# A nanobody against a Neisseriaceae phage associated protein

The target is a phage associated protein from Neisseriaceae, possibly just one domain of it. Its site combines strands and loops bearing hydrophobic side chains with an acidic stretch of helix.

Target sequence: MSGLIRVYVVQSLNSGDFLCPYEGDVGFTPYLYRAGFFYNYEEAVETALEEIGQNFHVFGFWADQDKQVN

Starting nanobody: QVQLVESGGGLVQAGGSLRLSCTASGRTSIIGIMAWFRQAPGKERDRVSAISRSGDNTWYHDSVKGRFTISRDNAKNTVYLQMNSLKPEDTAVYYCAAKLVVAPPGGDEYDYWGQGTQVTVSS

Here is the predicted structure of the unmutated complex.
Amino acid sequence: MSGLIRVYVVQSLNSGDFLCPYEGDVGFTPYLYRAGFFYNYEEAVETALEEIGQNFHVFGFWADQDKQVN
Amino acid sequence: QVQLVESGGGLVQAGGSLRLSCTASGRTSIIGIMAWFRQAPGKERDRVSAISRSGDNTWYHDSVKGRFTISRDNAKNTVYLQMNSLKPEDTAVYYCAAKLVVAPPGGDEYDYWGQGTQVTVSS
Repeated sequence: MSGLIRVYVVQSLNSGDFLCPYEGDVGFTPYLYRAGFFYNYEEAVETALEEIGQNFHVFGFWADQDKQVN
Repeated sequence: QVQLVESGGGLVQAGGSLRLSCTASGRTSIIGIMAWFRQAPGKERDRVSAISRSGDNTWYHDSVKGRFTISRDNAKNTVYLQMNSLKPEDTAVYYCAAKLVVAPPGGDEYDYWGQGTQVTVSS
């Protein structure tokens, strides 16, 4: 358990697509395995509001720890 | 997209203080973690300090703990590095860097970099 970190993924409920990093910006992907990770819930929500609007969902889960604030 | 501009570098005597600033412009809503790096001549670029977007989480390299403080003012899109008790070994070019708020799984890259500001600490 010490090797797990809380991460969040954002899904647009308009399209079903997930937010991800894309060419130095925030983009969308239909594939969950390409979805980007947010490491802070409030950041995920703020970004979702900017990129999607009100119709989104934030999924939280545990992932293997690779990086912290670096 | 995003531009980062550092300021506040200069020449200071050992034991002195400097405050660096890094102002972000452009599409700043996509910025997550920001950090300060430094590179001395002939050395690798090293991360000095980092701060989360909210300011709630900070990180410091062991060589600067207790002497440097990172802070962030999101209303001004500016990150600061307060450098106290400066030593000659702190002499380097200091770079501001930023990560996107969203990262690929396992990703660790900083997406944006400033041009650097020189800090020189004389004995």

Numbering runs sequentially along each chain, without an antibody numbering scheme. At the start, the binder's CDR3 loop lies against the target's Pro21, Phe37 and Phe38, while CDR1 and CDR2 reach acidic residues. Every structure and binding outcome here is computed, and nothing has been measured.

Each candidate edits the running best, initially the starting nanobody, and is compared with it. All edits are in the binder.

## CDR3 and the hydrophobic patch

What does p.Val101Ala + p.Val102Ile + p.Gly107Asp do in CDR3?

Result: The modelled interaction gets weaker, and the edits are dropped. Ala101 keeps the target's Phe38 and Glu43 but loses Thr47. Ile102 adds the target's Leu19 to valine's contacts, and Asp107 only grazes its Gln68. Less hydrophobic bulk at 101 or crowding at 102 could be responsible, but the edits cannot be separated.

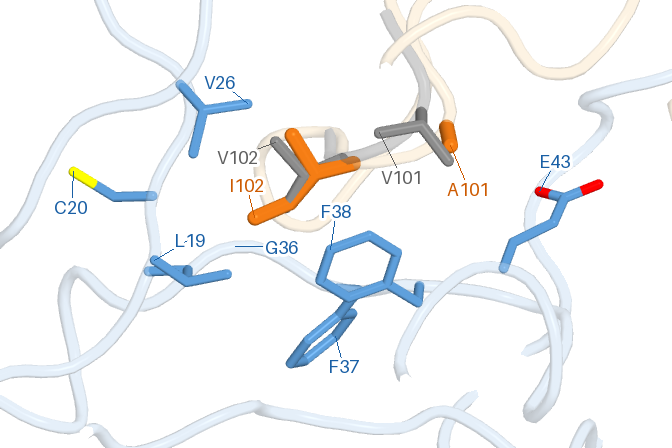
p.Val101Ala and p.Val102Ile near the target's Leu19, Phe38 and Glu43, with old side chains gray, new ones orange and target residues blue. Each close-up shows one of several predicted models, with close polar atoms joined by dashes; the discussion ignores those that don't recur across predictions.

How does p.Leu100Pro + p.Tyr110Gln, also in CDR3, fare?

Result: This candidate comes out far behind in the prediction and is discarded. Leu100 rests on the target's Pro21, Gly24 and Asp25, while Tyr110 has no stable contact. After the edits, the binder cannot be placed reliably. Proline may distort the loop, though Tyr110 could also be supporting its shape.

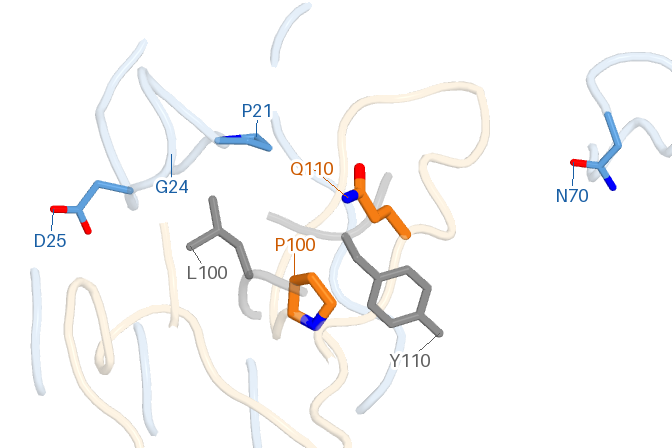
p.Leu100Pro and p.Tyr110Gln with the target's Pro21, Gly24, Asp25 and Asn70.

What follows from p.Val101Ile + p.Pro104Arg in the same loop?

Result: The modelled interaction gets stronger, and both edits enter the running best. Ile101 keeps the target's Phe38 and Glu43 but loses Thr47, and Arg104 lies on its Pro21 as proline did. The binder's Arg27 gains a salt bridge to the target's Glu50, while Arg53 loses one to Glu46. A fuller hydrophobic fit or added positive charge on an acidic target might help, but neither is tested alone.

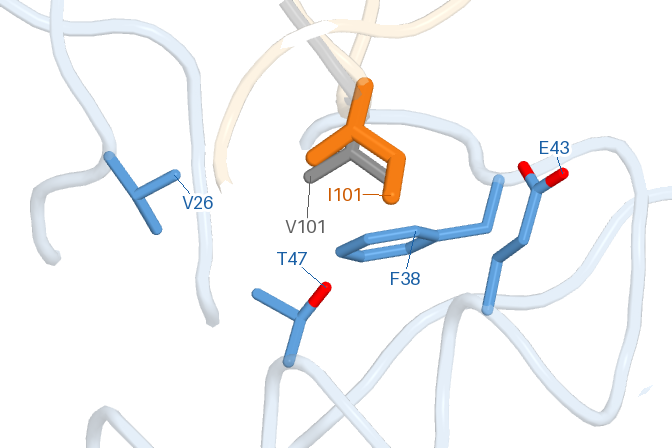
p.Val101Ile with the target's Val26, Phe38, Glu43 and Thr47.

## The three loops and the target's tail

What is the effect of p.Ile33Ala in CDR1?

Result: It comes out ahead in the prediction and is carried forward. Ile33 has no stable target contact, yet the smaller alanine nestles against the target's C-terminal Val69 and Asn70. The binder's Ala50 also meets Val69, and Lys99 hydrogen-bonds to that residue's backbone, although Arg27 stops packing against the target's Asp25. Trimming the side chain appears to make room for the target's tail.

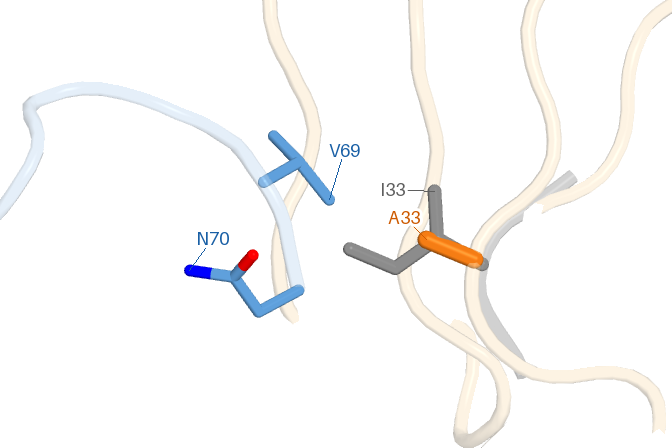
p.Ile33Ala with the target's Val69 and Asn70.

How does p.Ser29Lys + p.Ala103Val + p.Gly107Ser, spanning CDR1 and CDR3, compare?

Result: The modelled interaction strengthens, and all three edits join the running best. Lys29 replaces serine's hydrogen bond to the target's Glu50 with a salt bridge. Val103 preserves the backbone-to-backbone hydrogen bond with the target's Phe37, Ser107 brushes its Gln68, and the binder's Arg104 leaves Pro21. The charge pair is a plausible contributor, though this candidate does not isolate it.

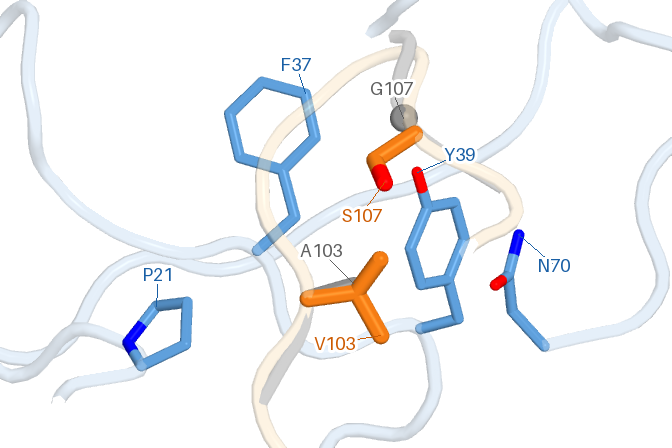
p.Ala103Val and p.Gly107Ser with the target's Pro21, Phe37, Tyr39 and Asn70.

What happens with p.Ala50Met + p.Ile101Phe, in CDR2 and CDR3?

Result: The pair falls far behind in the prediction and is not kept. Ala50 sits against the target's Val69, and Ile101 against its Phe38 and Glu43. With both enlarged, no dependable pose emerges. Either position may lack room for the extra bulk.

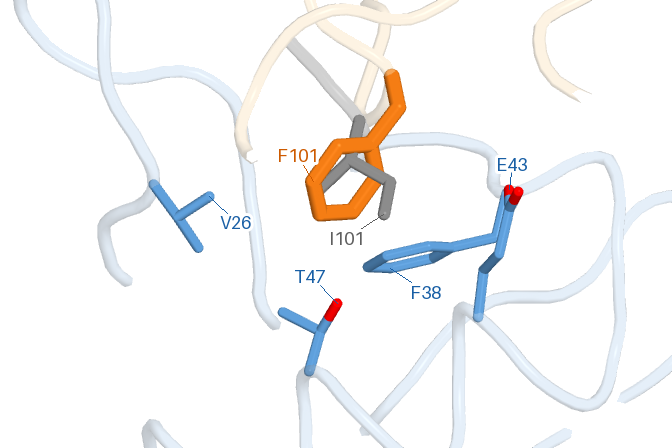
p.Ile101Phe with the target's Val26, Phe38, Glu43 and Thr47.

What does p.Val102Asn do in the middle of CDR3?

Result: The modelled interaction gets much weaker, so valine stays. Asparagine retains valine's contacts with the target's Cys20, Pro21, Val26, Gly36 and Phe38, and adds a hydrogen bond to the Cys20 backbone. The binder's Arg104 also gains contacts with the target's Tyr33, Arg34 and Ala35. Burying a polar amide in this hydrophobic pocket probably costs more than the new bonds repay.

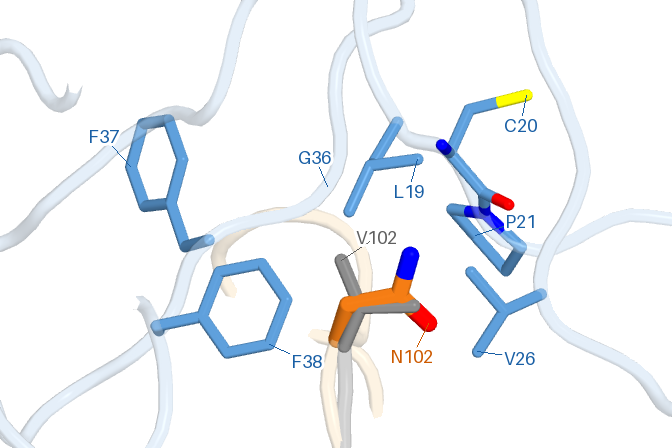
p.Val102Asn among the target's Cys20, Pro21, Val26, Gly36 and Phe38.

Where does p.Ser52Asn + p.Ser107Gln, in CDR2 and CDR3, leave the design?

Result: The prediction is about level, and the running best stands. Position 52 still only skims the target's Val69 and Asn70, and position 107 its Gln68. Such marginal positions seem to tolerate larger polar side chains without profiting from them.

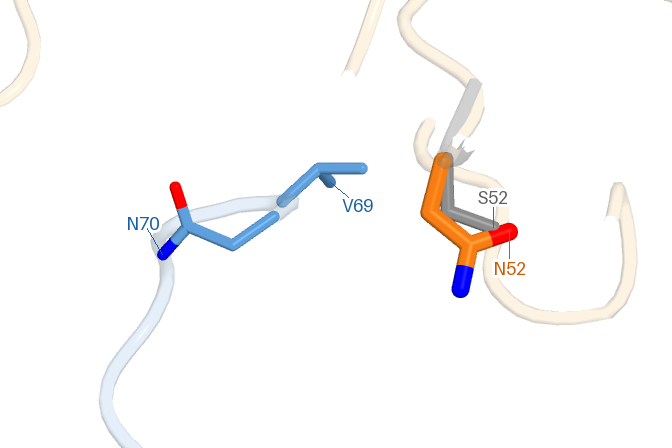
p.Ser52Asn with the target's Val69 and Asn70.

## The rim of the site

How does p.Lys29Ile fare in CDR1?

Result: It comes out behind in the prediction, and lysine is retained. Isoleucine cannot form the salt bridge with the target's Glu50 and finds no lasting contact. The binder's Lys99 also loses its hydrogen bonds to the target's Val69 and Asn70. This single edit supports a role for positive charge at 29, though the distant losses may contribute.

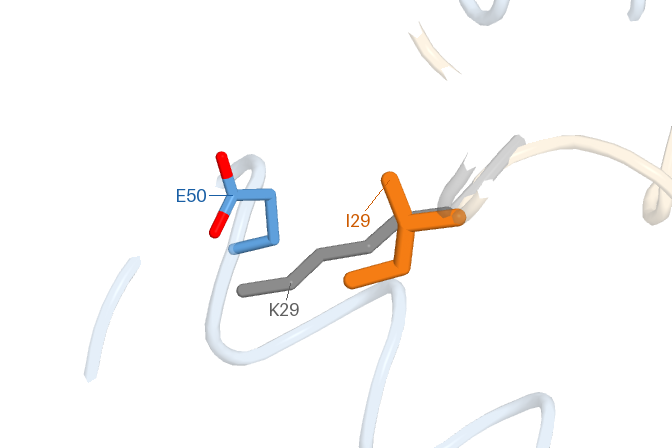
p.Lys29Ile with the target's Glu50.

What comes of p.Asp108Leu in CDR3?

Result: The modelled interaction is essentially unchanged, and the edit is left out. Leucine rests on the target's Gln68 just as aspartate does, while the binder's Lys99 loses its bond to the Val69 backbone. The contact at 108 apparently depends little on charge.

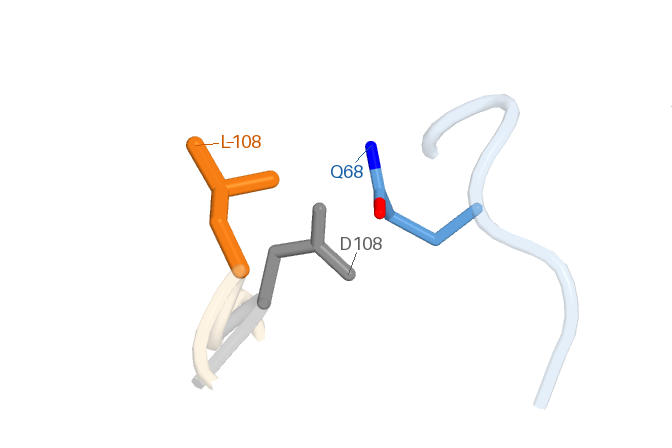
p.Asp108Leu with the target's Gln68.

What does p.Ile30Phe + p.Ser54Ala + p.Tyr112Phe, one edit in each CDR, achieve?

Result: The modelled interaction weakens, so none is adopted. Ile30 lies on the target's Asp25 and Val26, whereas Phe30 keeps Val26 and shifts toward Thr47, Glu50 and Glu51. Phe112 still touches the target's Gly24 but lacks the hydroxyl that bonded to its backbone. Position 54 stays at the fringe of the target's Glu43, and Lys29 adds packing against Glu50. The lost hydrogen bond or the ring beside acidic groups could explain the decline.

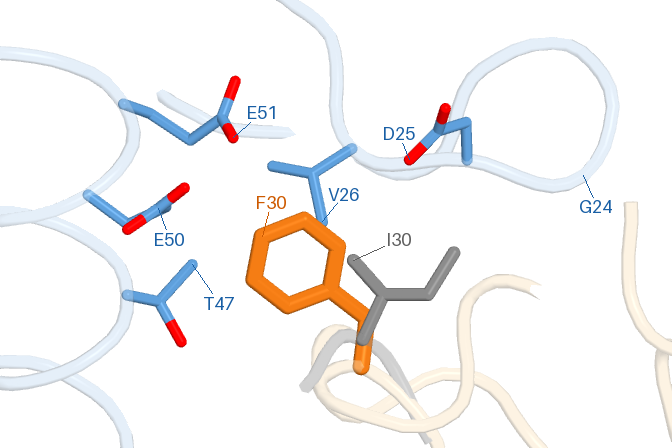
p.Ile30Phe with the target's Asp25, Val26, Thr47, Glu50 and Glu51.

How does p.Ile51Phe + p.Arg53Phe + p.Val103Ile, across CDR2 and CDR3, turn out?

Result: The prediction puts it far behind, and it is set aside. Phe51 loses a faint contact with the target's Val69, and Phe53 only grazes Glu43, where arginine packed. Ile103 keeps the backbone bond to the target's Phe37 and adds Tyr39. The binder's Ala33, Ala50 and Lys99 each lose a contact with the target's tail. Disturbing that region or removing a positive charge near the acidic helix may be the cause.

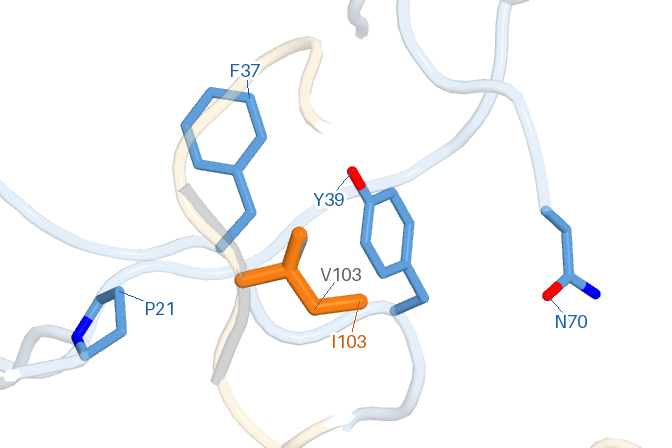
p.Val103Ile with the target's Pro21, Phe37, Tyr39 and Asn70.

What is the effect of p.Ile30Leu in CDR1?

Result: The modelled interaction gets weaker, and isoleucine remains. Its packing on the target's Asp25 and Val26 gives way to glancing contacts with these and Gly24, although the binder's Arg53 gains a salt bridge to the target's Glu43. The two side chains are isomers, so isoleucine's branch close to the backbone probably provides the better fit.

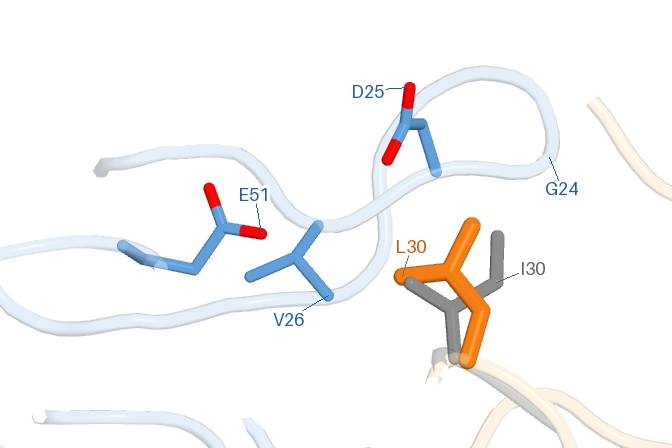
p.Ile30Leu with the target's Gly24, Asp25, Val26 and Glu51.

## Along the CDR3 contact surface

What happens with p.Lys99Thr + p.Val102His?

Result: This candidate lands far behind in the prediction and is dropped. Lys99 hydrogen-bonds to the target's Val69 backbone and Asn70, and Val102 fills the hydrophobic pocket. The edited binder has no trustworthy pose. Threonine may be too short to reach the tail and histidine too large and polar for the pocket, but their effects cannot be told apart.

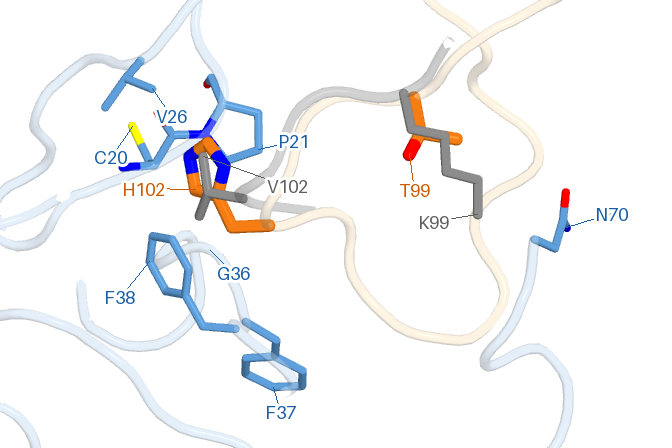
p.Lys99Thr and p.Val102His with the target's Cys20, Pro21, Phe38 and Asn70.

How does p.Leu100Trp compare?

Result: The modelled interaction becomes much weaker, so leucine is kept. Tryptophan still touches the target's Pro21 and Gly24 but loses Asp25. That loss alone hardly explains so large a drop; the broad, rigid ring may fit this surface poorly.

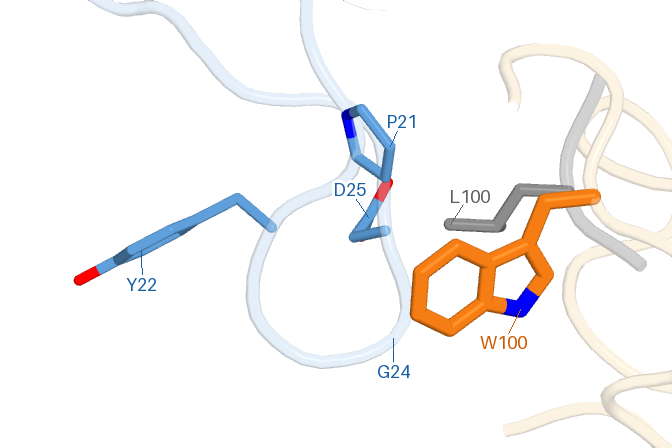
p.Leu100Trp with the target's Pro21, Tyr22, Gly24 and Asp25.

What does p.Ile51Leu + p.Pro105Phe do in CDR2 and CDR3?

Result: It comes out roughly even in the prediction and is not carried forward. Leu51 brushes the target's Val69 as before, and Phe105 takes over proline's contact with Phe37. The binder's Val102 also reaches the target's Phe37, and Arg104 regains Pro21. Position 105 seems to have room for a ring, with no evident benefit.

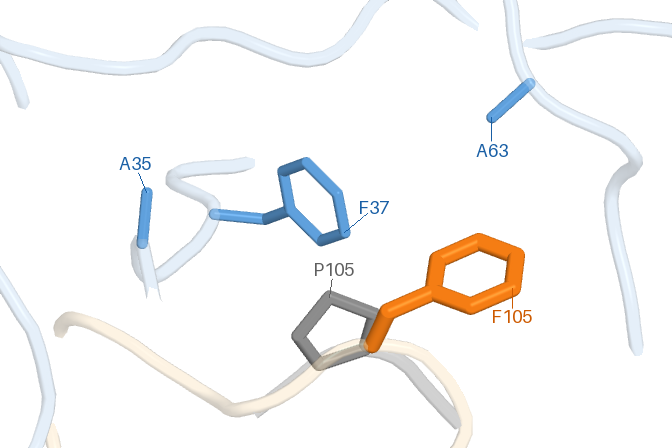
p.Pro105Phe with the target's Ala35, Phe37 and Ala63.

What follows from p.Val102Tyr + p.Ser107Asn?

Result: The prediction leaves it far behind, and the running best is unchanged. Val102 occupies the pocket and Ser107 skims the target's Gln68, but the edited binder cannot be positioned with confidence. Since a candidate with glutamine at 107 came out level, an oversized tyrosine is the likelier cause.

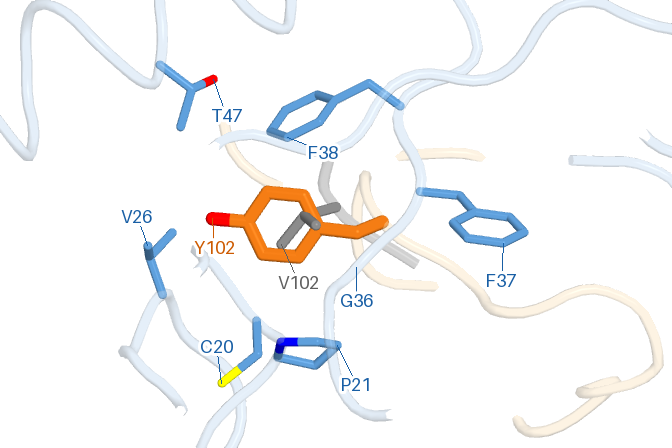
p.Val102Tyr with the target's Cys20, Pro21, Val26, Gly36 and Phe38.

## What the target wants from a binder

The overall best carries p.Ser29Lys + p.Ile33Ala + p.Val101Ile + p.Ala103Val + p.Pro104Arg + p.Gly107Ser. It comes out far ahead of the start in the prediction, with a confidently modelled interface.

Final nanobody: QVQLVESGGGLVQAGGSLRLSCTASGRTKIIGAMAWFRQAPGKERDRVSAISRSGDNTWYHDSVKGRFTISRDNAKNTVYLQMNSLKPEDTAVYYCAAKLIVVRPGSDEYDYWGQGTQVTVSS

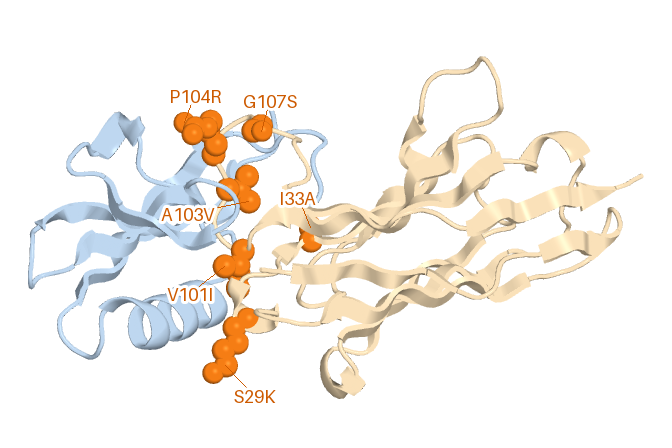
The final complex, with the target pale blue, the binder pale orange and side chains that differ from the start as orange spheres.

The predictions favor modest aliphatic side chains at the core: binder Leu100 on the target's Pro21, Gly24 and Asp25, Ile101 against Phe38 and Glu43, and Val102 in the pocket between Cys20, Pro21, Val26, Gly36 and Phe38. The backbone of binder residue 103 pairs with the target's Phe37.

In CDR1, they favor positive charge, with Lys29 facing the target's Glu50 and Arg27 bridging Asp25 and Glu51, alongside the closely fitting Ile30. A small Ala33 appears to admit the target's tail, which also meets the binder's Ala50, Trp59 and Lys99. The favored design keeps Arg53 against the target's Glu43 and the Tyr112 hydroxyl bonded to its Gly24 backbone.

The predictions disfavor tryptophan at binder position 100, a polar amide at 102, leucine at 30 and isoleucine at 29. Combined edits also suggest avoiding proline at 100 and rings at 101 or 102. Positions 52, 105, 107 and 108 look more tolerant. Overall, the predictions favor a snug hydrophobic core with a positive rim over added bulk or extra contacts alone.